The starting design is a 63-residue minibinder against a DUF4265 domain-containing protein from Gammaproteobacteria. It sits with its first strand and a loop hydrogen-bonded to the target's backbone, while two helices lay side chains across the surface. Nothing here is measured in a lab: the structures are computed, and each outcome is a prediction model's judgment of the interface.

Target sequence: MIKDVSIVFPGEGLTTGCEVEEIGKDLYILREHPLMSDSAMYGDTIEAVEDSPGQIRFVKVVQESDSQMYDFILTKEIVESEQFKKLKVRLSDNNIFWQNDFGGCFTCFVPQGCSIDIEHEIKQIIT

Starting binder: METIYAKLLRETENGIKVVRTVPKEELEEFAKEAEEYYKKRGAIIEGSVLEVIEKRGKVTFEN

This is the structural model for those sequences.
Amino acid sequence: MIKDVSIVFPGEGLTTGCEVEEIGKDLYILREHPLMSDSAMYGDTIEAVEDSPGQIRFVKVVQESDSQMYDFILTKEIVESEQFKKLKVRLSDNNIFWQNDFGGCFTCFVPQGCSIDIEHEIKQIIT
Amino acid sequence: METIYAKLLRETENGIKVVRTVPKEELEEFAKEAEEYYKKRGAIIEGSVLEVIEKRGKVTFEN
């Protein structure tokens, strides 16, 4: 079941909202990248313990995602461009997860074996 | 006594939601922390996080 929860990362002093998929007792797949976390990323399966309704406490990563994470800080001009809008549609059409935080902190998770070169695609829009 | 908060947004293919709420007075410090996080991860940087937050209108302010 996919739901939004609050994840506490005690080793980082971090609490953030994140979409997860509950797949068993104390087992979750991250369906978003937890904001500014170094402990886990989108697509990881984590062990976490529910300590109150809607809040889980991170324990450890039990299975790492096979996706490669790419981060960008993009300008307003890039994010509002038609080229970037089309890129987001193409990424979604190819089942490549992306999230854009704050209107320009763009993160993309490219599965192993995918032929899309996201760094090249973004650089073409910049120029 | 009013505290003004910035509600910072996340967009995915499924829509837009608030991902973080930050007091307006702390926004510059938060932006610097976030930028350090992305630089540490090797992000390709074309702007600054503070500029993104302040100039994009993806932030709402409320008491």

Each step makes one or more swaps in the parent, the best binder so far. Swaps always refer to the binder, and residues of the target are marked as such.

## Step 1: R10K+E46K+I53Q

R10, in the first strand, forms salt bridges with target E32 and D101. Loop residue E46 lies against target I78 and I126, and I53, in the second helix, against target F102. What does R10K+E46K+I53Q do?

Prediction: The modelled interface deteriorates, and the parent stays. K10 keeps the bridge to target E32 but not D101, K46 shifts to target L74, and Q53 makes no lasting contact. The lost bridge and hydrophobic contact may both matter, but their effects cannot be separated.

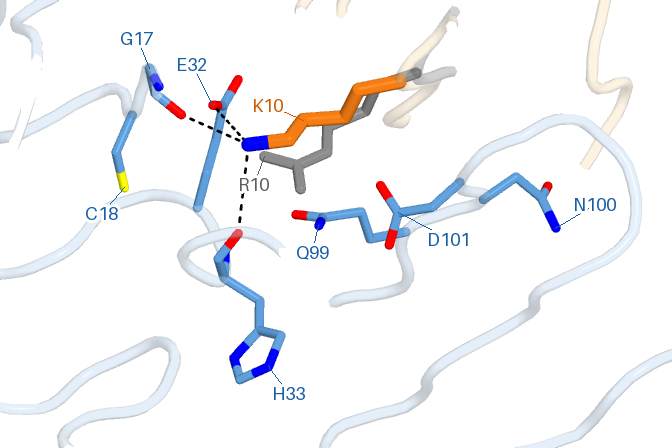
R10K near target E32, H33 and D101, with the old side chain gray, the new one orange and target residues blue. These views use one predicted model apiece and draw its polar contacts as dashes; only those that persist from model to model count as bonds in the text.

## Step 2: F30L+E35D+V52Y

In the first helix, F30 rests on target M36 and F102, while E35 only grazes target I73. In the second, V52 covers target F102, G103 and G104. How does F30L+E35D+V52Y fare?

Prediction: It scores below the parent. L30 loses its hold on the target, and Y52 trades target F102 for T75, K76 and V79. The added reach apparently fails to make up for poorer packing around target M36 and F102.

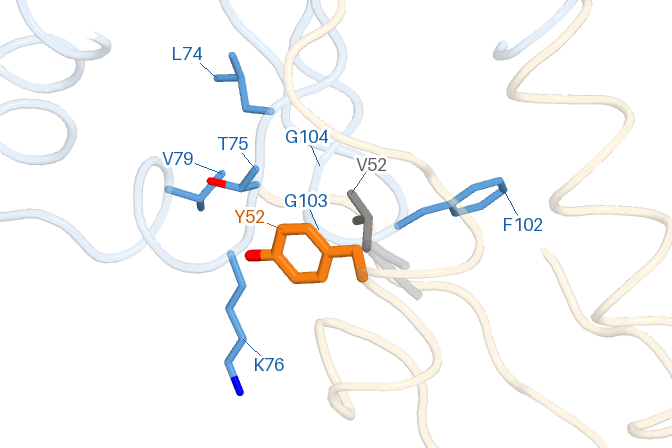
V52Y beside target T75, K76, V79 and F102 to G104.

## Step 3: R10Y+Y38V+A43K

R10 pairs with target E32 and D101, first-helix Y38 lies over target D71, I73 and C105, and loop residue A43 meets target D71. What follows from R10Y+Y38V+A43K?

Prediction: Predicted affinity decreases sharply. The model cannot place the binder reliably, so there are no new contacts to read. Losing a charge, shrinking a ring and crowding the loop are all possible causes.

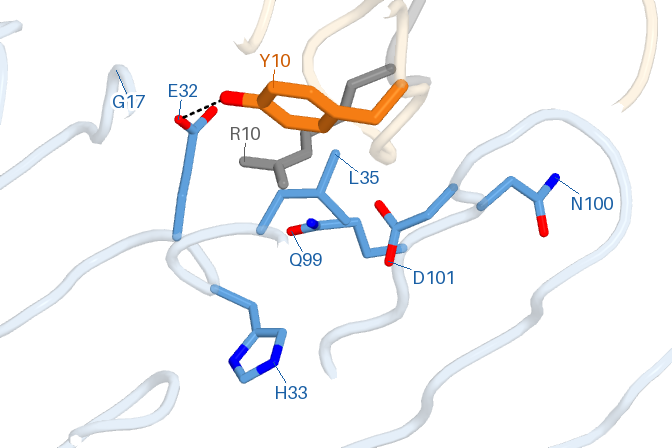
R10Y with target E32, H33, Q99 and D101.

## Step 4: R56K

R56, in the loop after the second helix, bridges to target E80, hydrogen-bonds to the backbone of target G103 and leans on target K76 and V79. What does R56K change?

Prediction: Predicted binding is essentially unchanged, and R56 stays. Lysine keeps the salt bridge and still touches target G103, which suggests that arginine's other contacts add little.

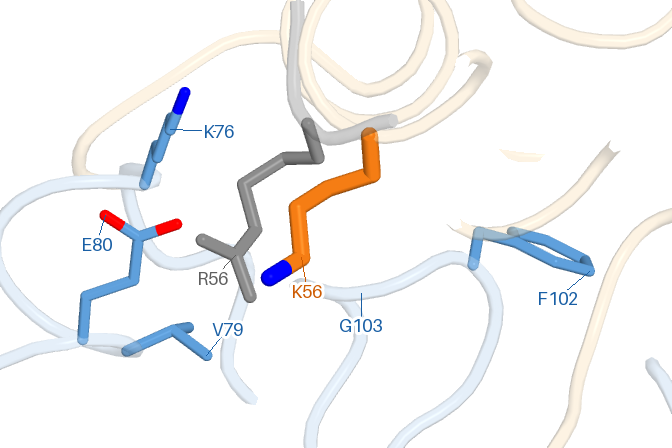
R56K among target K76, V79, E80 and G103.

## Step 5: E11L

First-strand E11 pairs with target K88, rests on target W98 and shares a backbone hydrogen bond with target N100. What happens with E11L?

Prediction: The design scores level with the parent and is not kept. Leucine loses the salt bridge but preserves the packing and backbone bond, so the charge seems dispensable here.

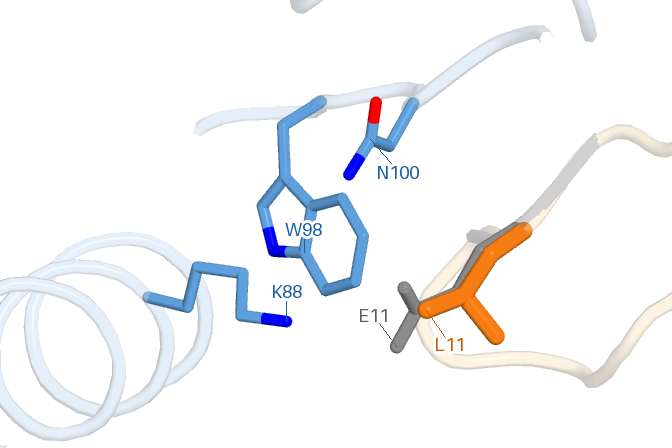
E11L next to target K88, W98 and N100.

## Step 6: L9F+K55N+R56Y

First-strand L9 bonds backbone to backbone with target F102, second-helix K55 brushes target K76, and R56 bridges to target E80. Where does L9F+K55N+R56Y lead?

Prediction: The modelled interface holds steady, and the parent remains. F9 keeps the backbone bond, N55 stays peripheral, and Y56 lies against target K76, V79 and G103 without the bridge. Position 56 again looks tolerant.

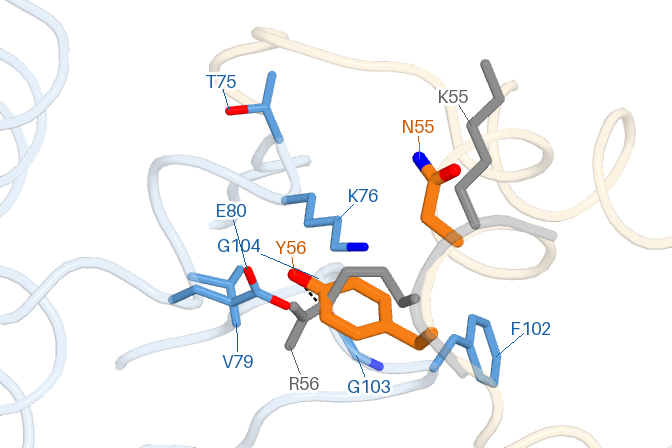
R56Y and K55N near target K76, V79, E80 and G103.

## Step 7: E46L

E46 bonds through its backbone to target I73, with its side chain against target I78 and I126. What is the effect of E46L?

Prediction: Predicted affinity increases, and this design becomes the parent. L46 keeps the backbone bond, though not the side-chain contacts, and binder G47 gains a backbone bond to target I73. That bond also appears with lysine in step 1, so it does not guarantee a gain. An uncharged side chain plausibly suits these hydrophobic surroundings better.

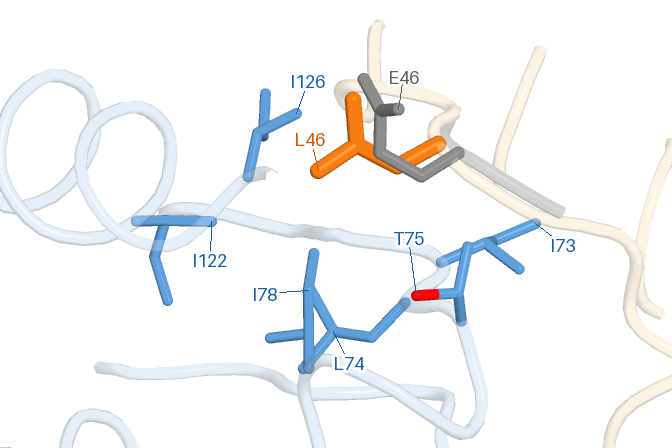
E46L beside target I73, L74, I78 and I126.

## Step 8: E11S+K17F+E35K

E11 contacts target K88 and W98, second-strand K17 bridges to target D4 and E32, and E35 hardly reaches target I73. What does E11S+K17F+E35K bring?

Prediction: The combination is predicted to destabilize the complex severely. S11 retains only its backbone bond, F17 loses both bridges, and K35 stays marginal. Since step 5 tolerates losing the bridge to target K88, the missing K17 charge and the lost packing on target W98 are likelier causes.

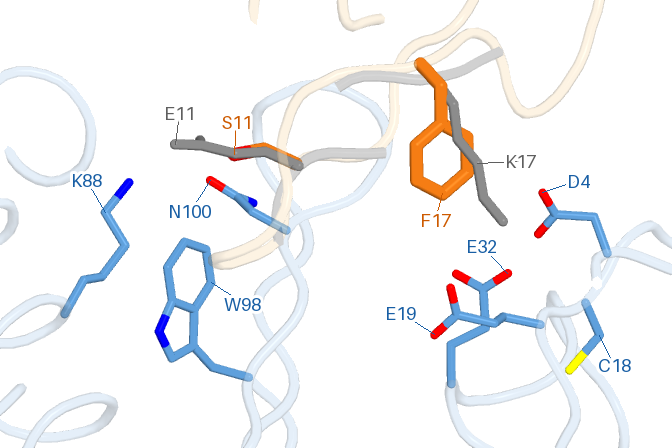
E11S and K17F with target D4, E32, K88 and W98.

## Step 9: G47E+V52I+T60V

Loop residue G47 bonds to the backbone of target I73, and V52 now touches only target G103 and G104. T60, in the third strand, has no regular partner on the target. How does G47E+V52I+T60V compare?

Prediction: The modelled interface improves, and all three swaps carry forward. E47 keeps the backbone bond and adds packing on target T75, I52 reaches target F102, and V60 remains out of contact. The added packing probably helps, though no swap is tested alone.

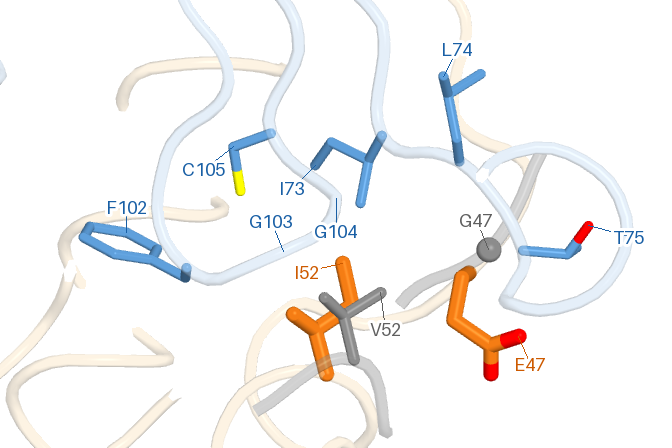
V52I and G47E near target I73, T75, F102 and G104.

## Step 10: A6Y

A6 lies in the first strand and makes no consistent contact with the target. Does A6Y matter?

Prediction: Predicted binding is reduced, so alanine stays. Tyrosine also finds no partner on the target, and the contacts leave the result unexplained.

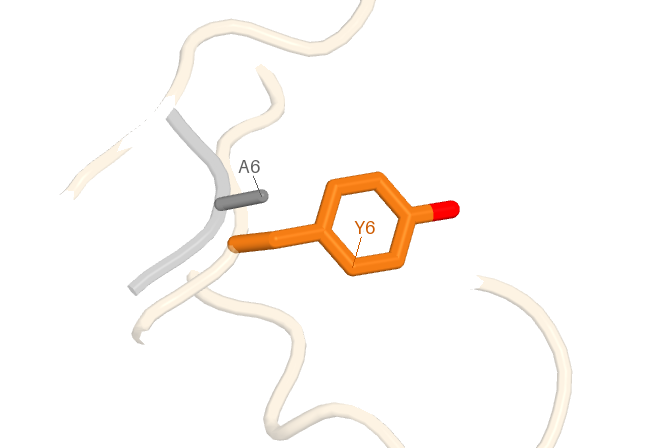
A6Y, with no target residue near enough to draw.

## Step 11: F30W

F30 presses its ring against target M36 and F102. What comes of enlarging it with F30W?

Prediction: Tryptophan scores below the parent. It keeps both contacts and adds target L35, which binder R20 stops touching. The bigger ring may displace a neighbor where phenylalanine already fits.

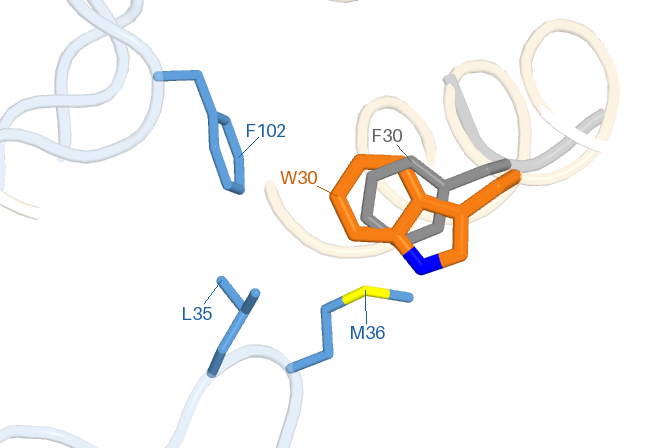
F30W against target L35, M36 and F102.

## Step 12: L27I

L27 belongs to the first helix and does not steadily engage the target. What does L27I do?

Prediction: Predicted affinity stays about the same, and the parent is retained. Isoleucine is also out of contact, as fits a conservative swap outside the interface.

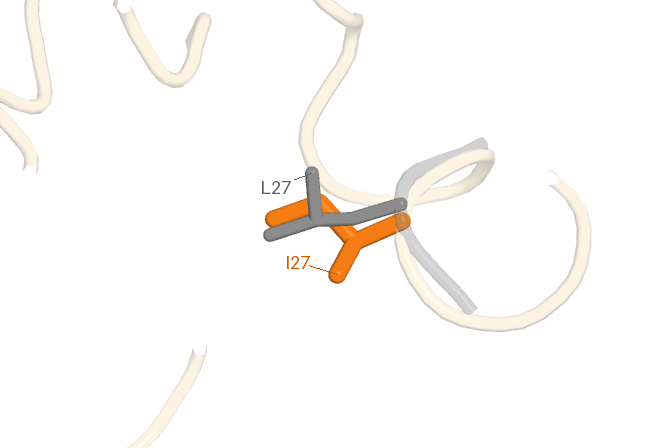
L27I, with no target residue within drawing distance.

## Step 13: A34H

A34 points its methyl group from the first helix toward target M36. How does the complex respond to A34H?

Prediction: The modelled interface deteriorates markedly. Histidine touches target L35, M36 and F102, while binder F30 loses target M36. A larger, polar ring probably crowds this hydrophobic patch, despite touching more of it.

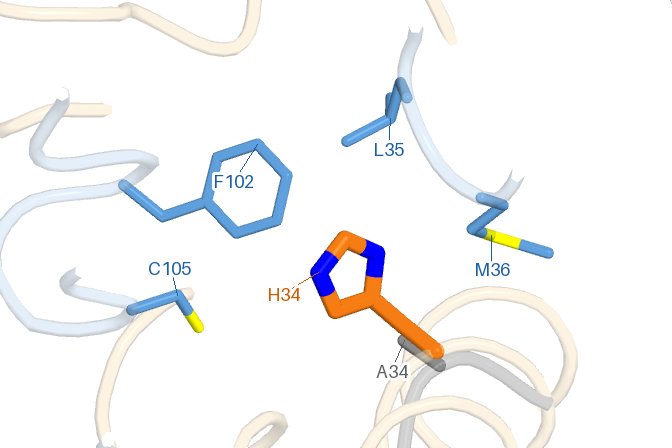
A34H among target L35, M36, F102 and C105.

## Step 14: E26K+V49I+F61L

V49, in the second helix, rests on target I73. Neither first-helix E26 nor third-strand F61 has a stable target contact. What results from E26K+V49I+F61L?

Prediction: There is no clear change in predicted binding, and the swaps are dropped. I49 extends to target C105 with no evident benefit, while the other two stay out of contact.

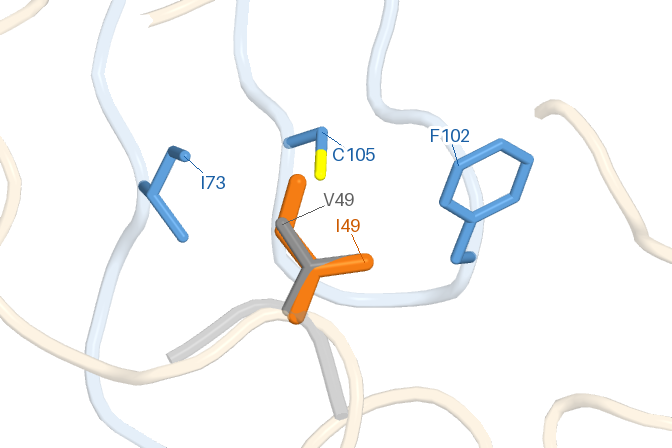
V49I beside target I73, F102 and C105.

## Step 15: Y37L

First-helix Y37 lies against target M36 and S37, and hydrogen-bonds to target H33 and the backbone of target S37. What happens with Y37L?

Prediction: The design scores far below the parent. Leucine keeps only the contact with target M36. Lacking both ring and hydroxyl, it likely cannot satisfy this partly polar site.

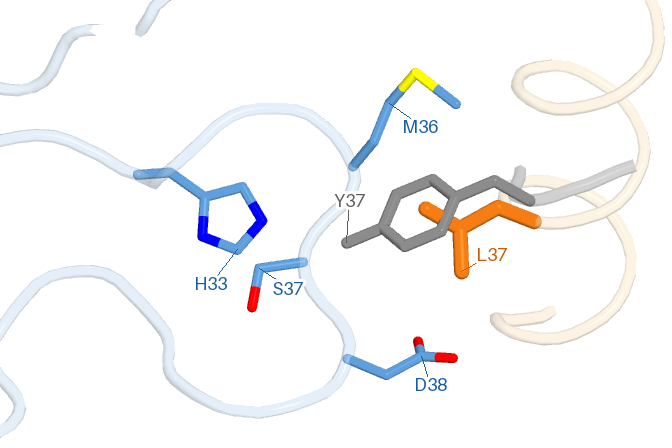
Y37L with target H33, M36, S37 and D38.

## Step 16: A43P

A43 touches target D71, just before binder I44 pairs with the backbone of target D71 and I73. What does A43P do here?

Prediction: Proline is predicted to destabilize the complex greatly. P43 meets target E119 instead, and I44 loses its backbone bond to target D71. Proline's constrained backbone probably bends the loop away from its pairing geometry.

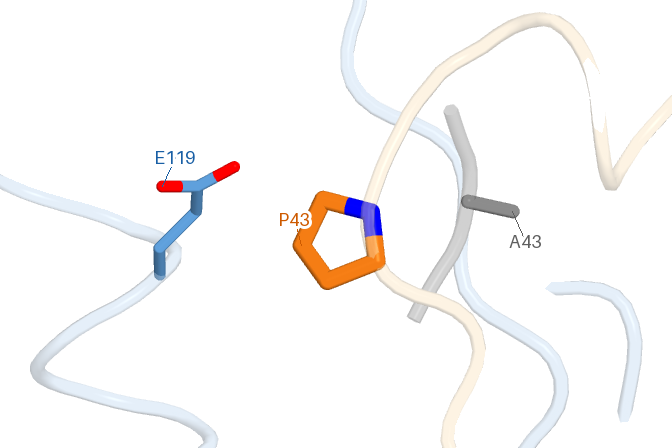
A43P near target E119, with the old binder laid onto the new pose.

## Step 17: E33M+A34W+Y38K

Along the first helix, E33 skims target M36, A34 rests on it, and Y38 covers target D71, I73 and C105. How does E33M+A34W+Y38K turn out?

Prediction: Predicted affinity decreases steeply, and the parent stands. M33 remains marginal, and W34 touches target L35, M36, F102 and C105. K38 bridges to target D71 and hydrogen-bonds to target T107, but leaves target C105. Crowding at position 34 would agree with step 13, though losing the Y38 ring may contribute too.

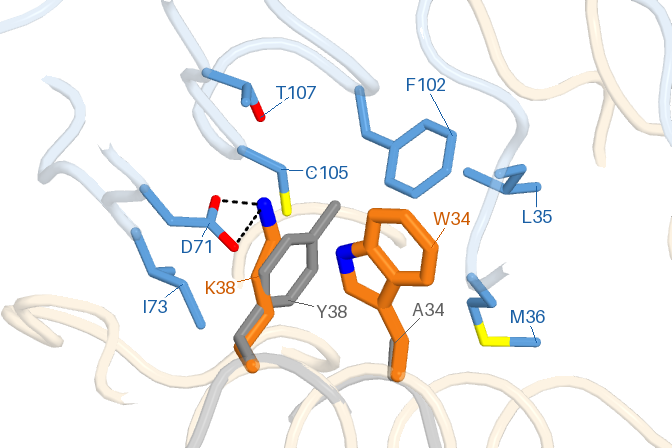
Y38K and A34W among target M36, D71, F102, C105 and T107.

## The resulting design

The best design comes from step 9 and carries E46L+G47E+V52I+T60V. It scores far above the start, and its interface is predicted with confidence.

Final binder: METIYAKLLRETENGIKVVRTVPKEELEEFAKEAEEYYKKRGAIILESVLEIIEKRGKVVFEN

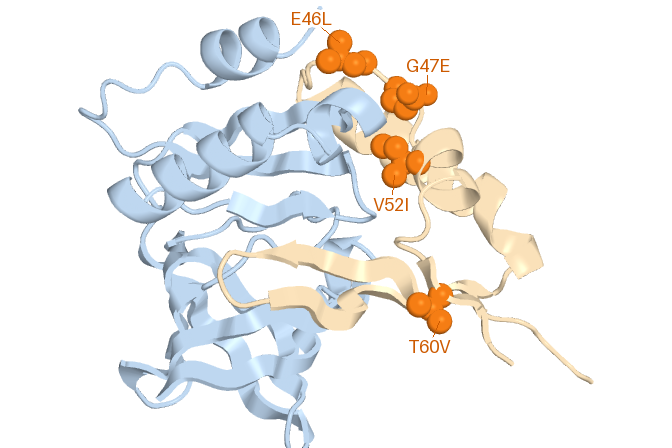
The whole final complex, with the target pale blue, the binder pale orange and side chains that differ from the start as orange spheres.

## What this target wants

The predictions favor backbone pairing in two places: binder positions 9 and 11 with target F102 and N100, and binder positions 44, 46 and 47 with the target strand carrying D71 and I73. Leucine is preferred to glutamate at 46, the only gain traced to a single swap. E47 and I52, which reach target T75 and F102, are favored as a group with V60.

On the binder's first helix, the model prefers phenylalanine at 30 and a small alanine at 34 against target M36, with a hydrogen-bonding tyrosine at 37. Combined swaps also suggest keeping the Y38 ring, a hydrophobic residue at 53, and the positive R10 and K17 facing target D4, E32 and D101. The charges at binder positions 11 and 56 appear optional.

The predictions argue against bulk at binder position 34, tryptophan at 30, leucine at 37, proline at 43 and, for reasons the contacts do not show, tyrosine at 6. They favor side chains that fit the hydrophobic patch around target M36 and F102 without crowding it, while leaving the backbone pairing intact.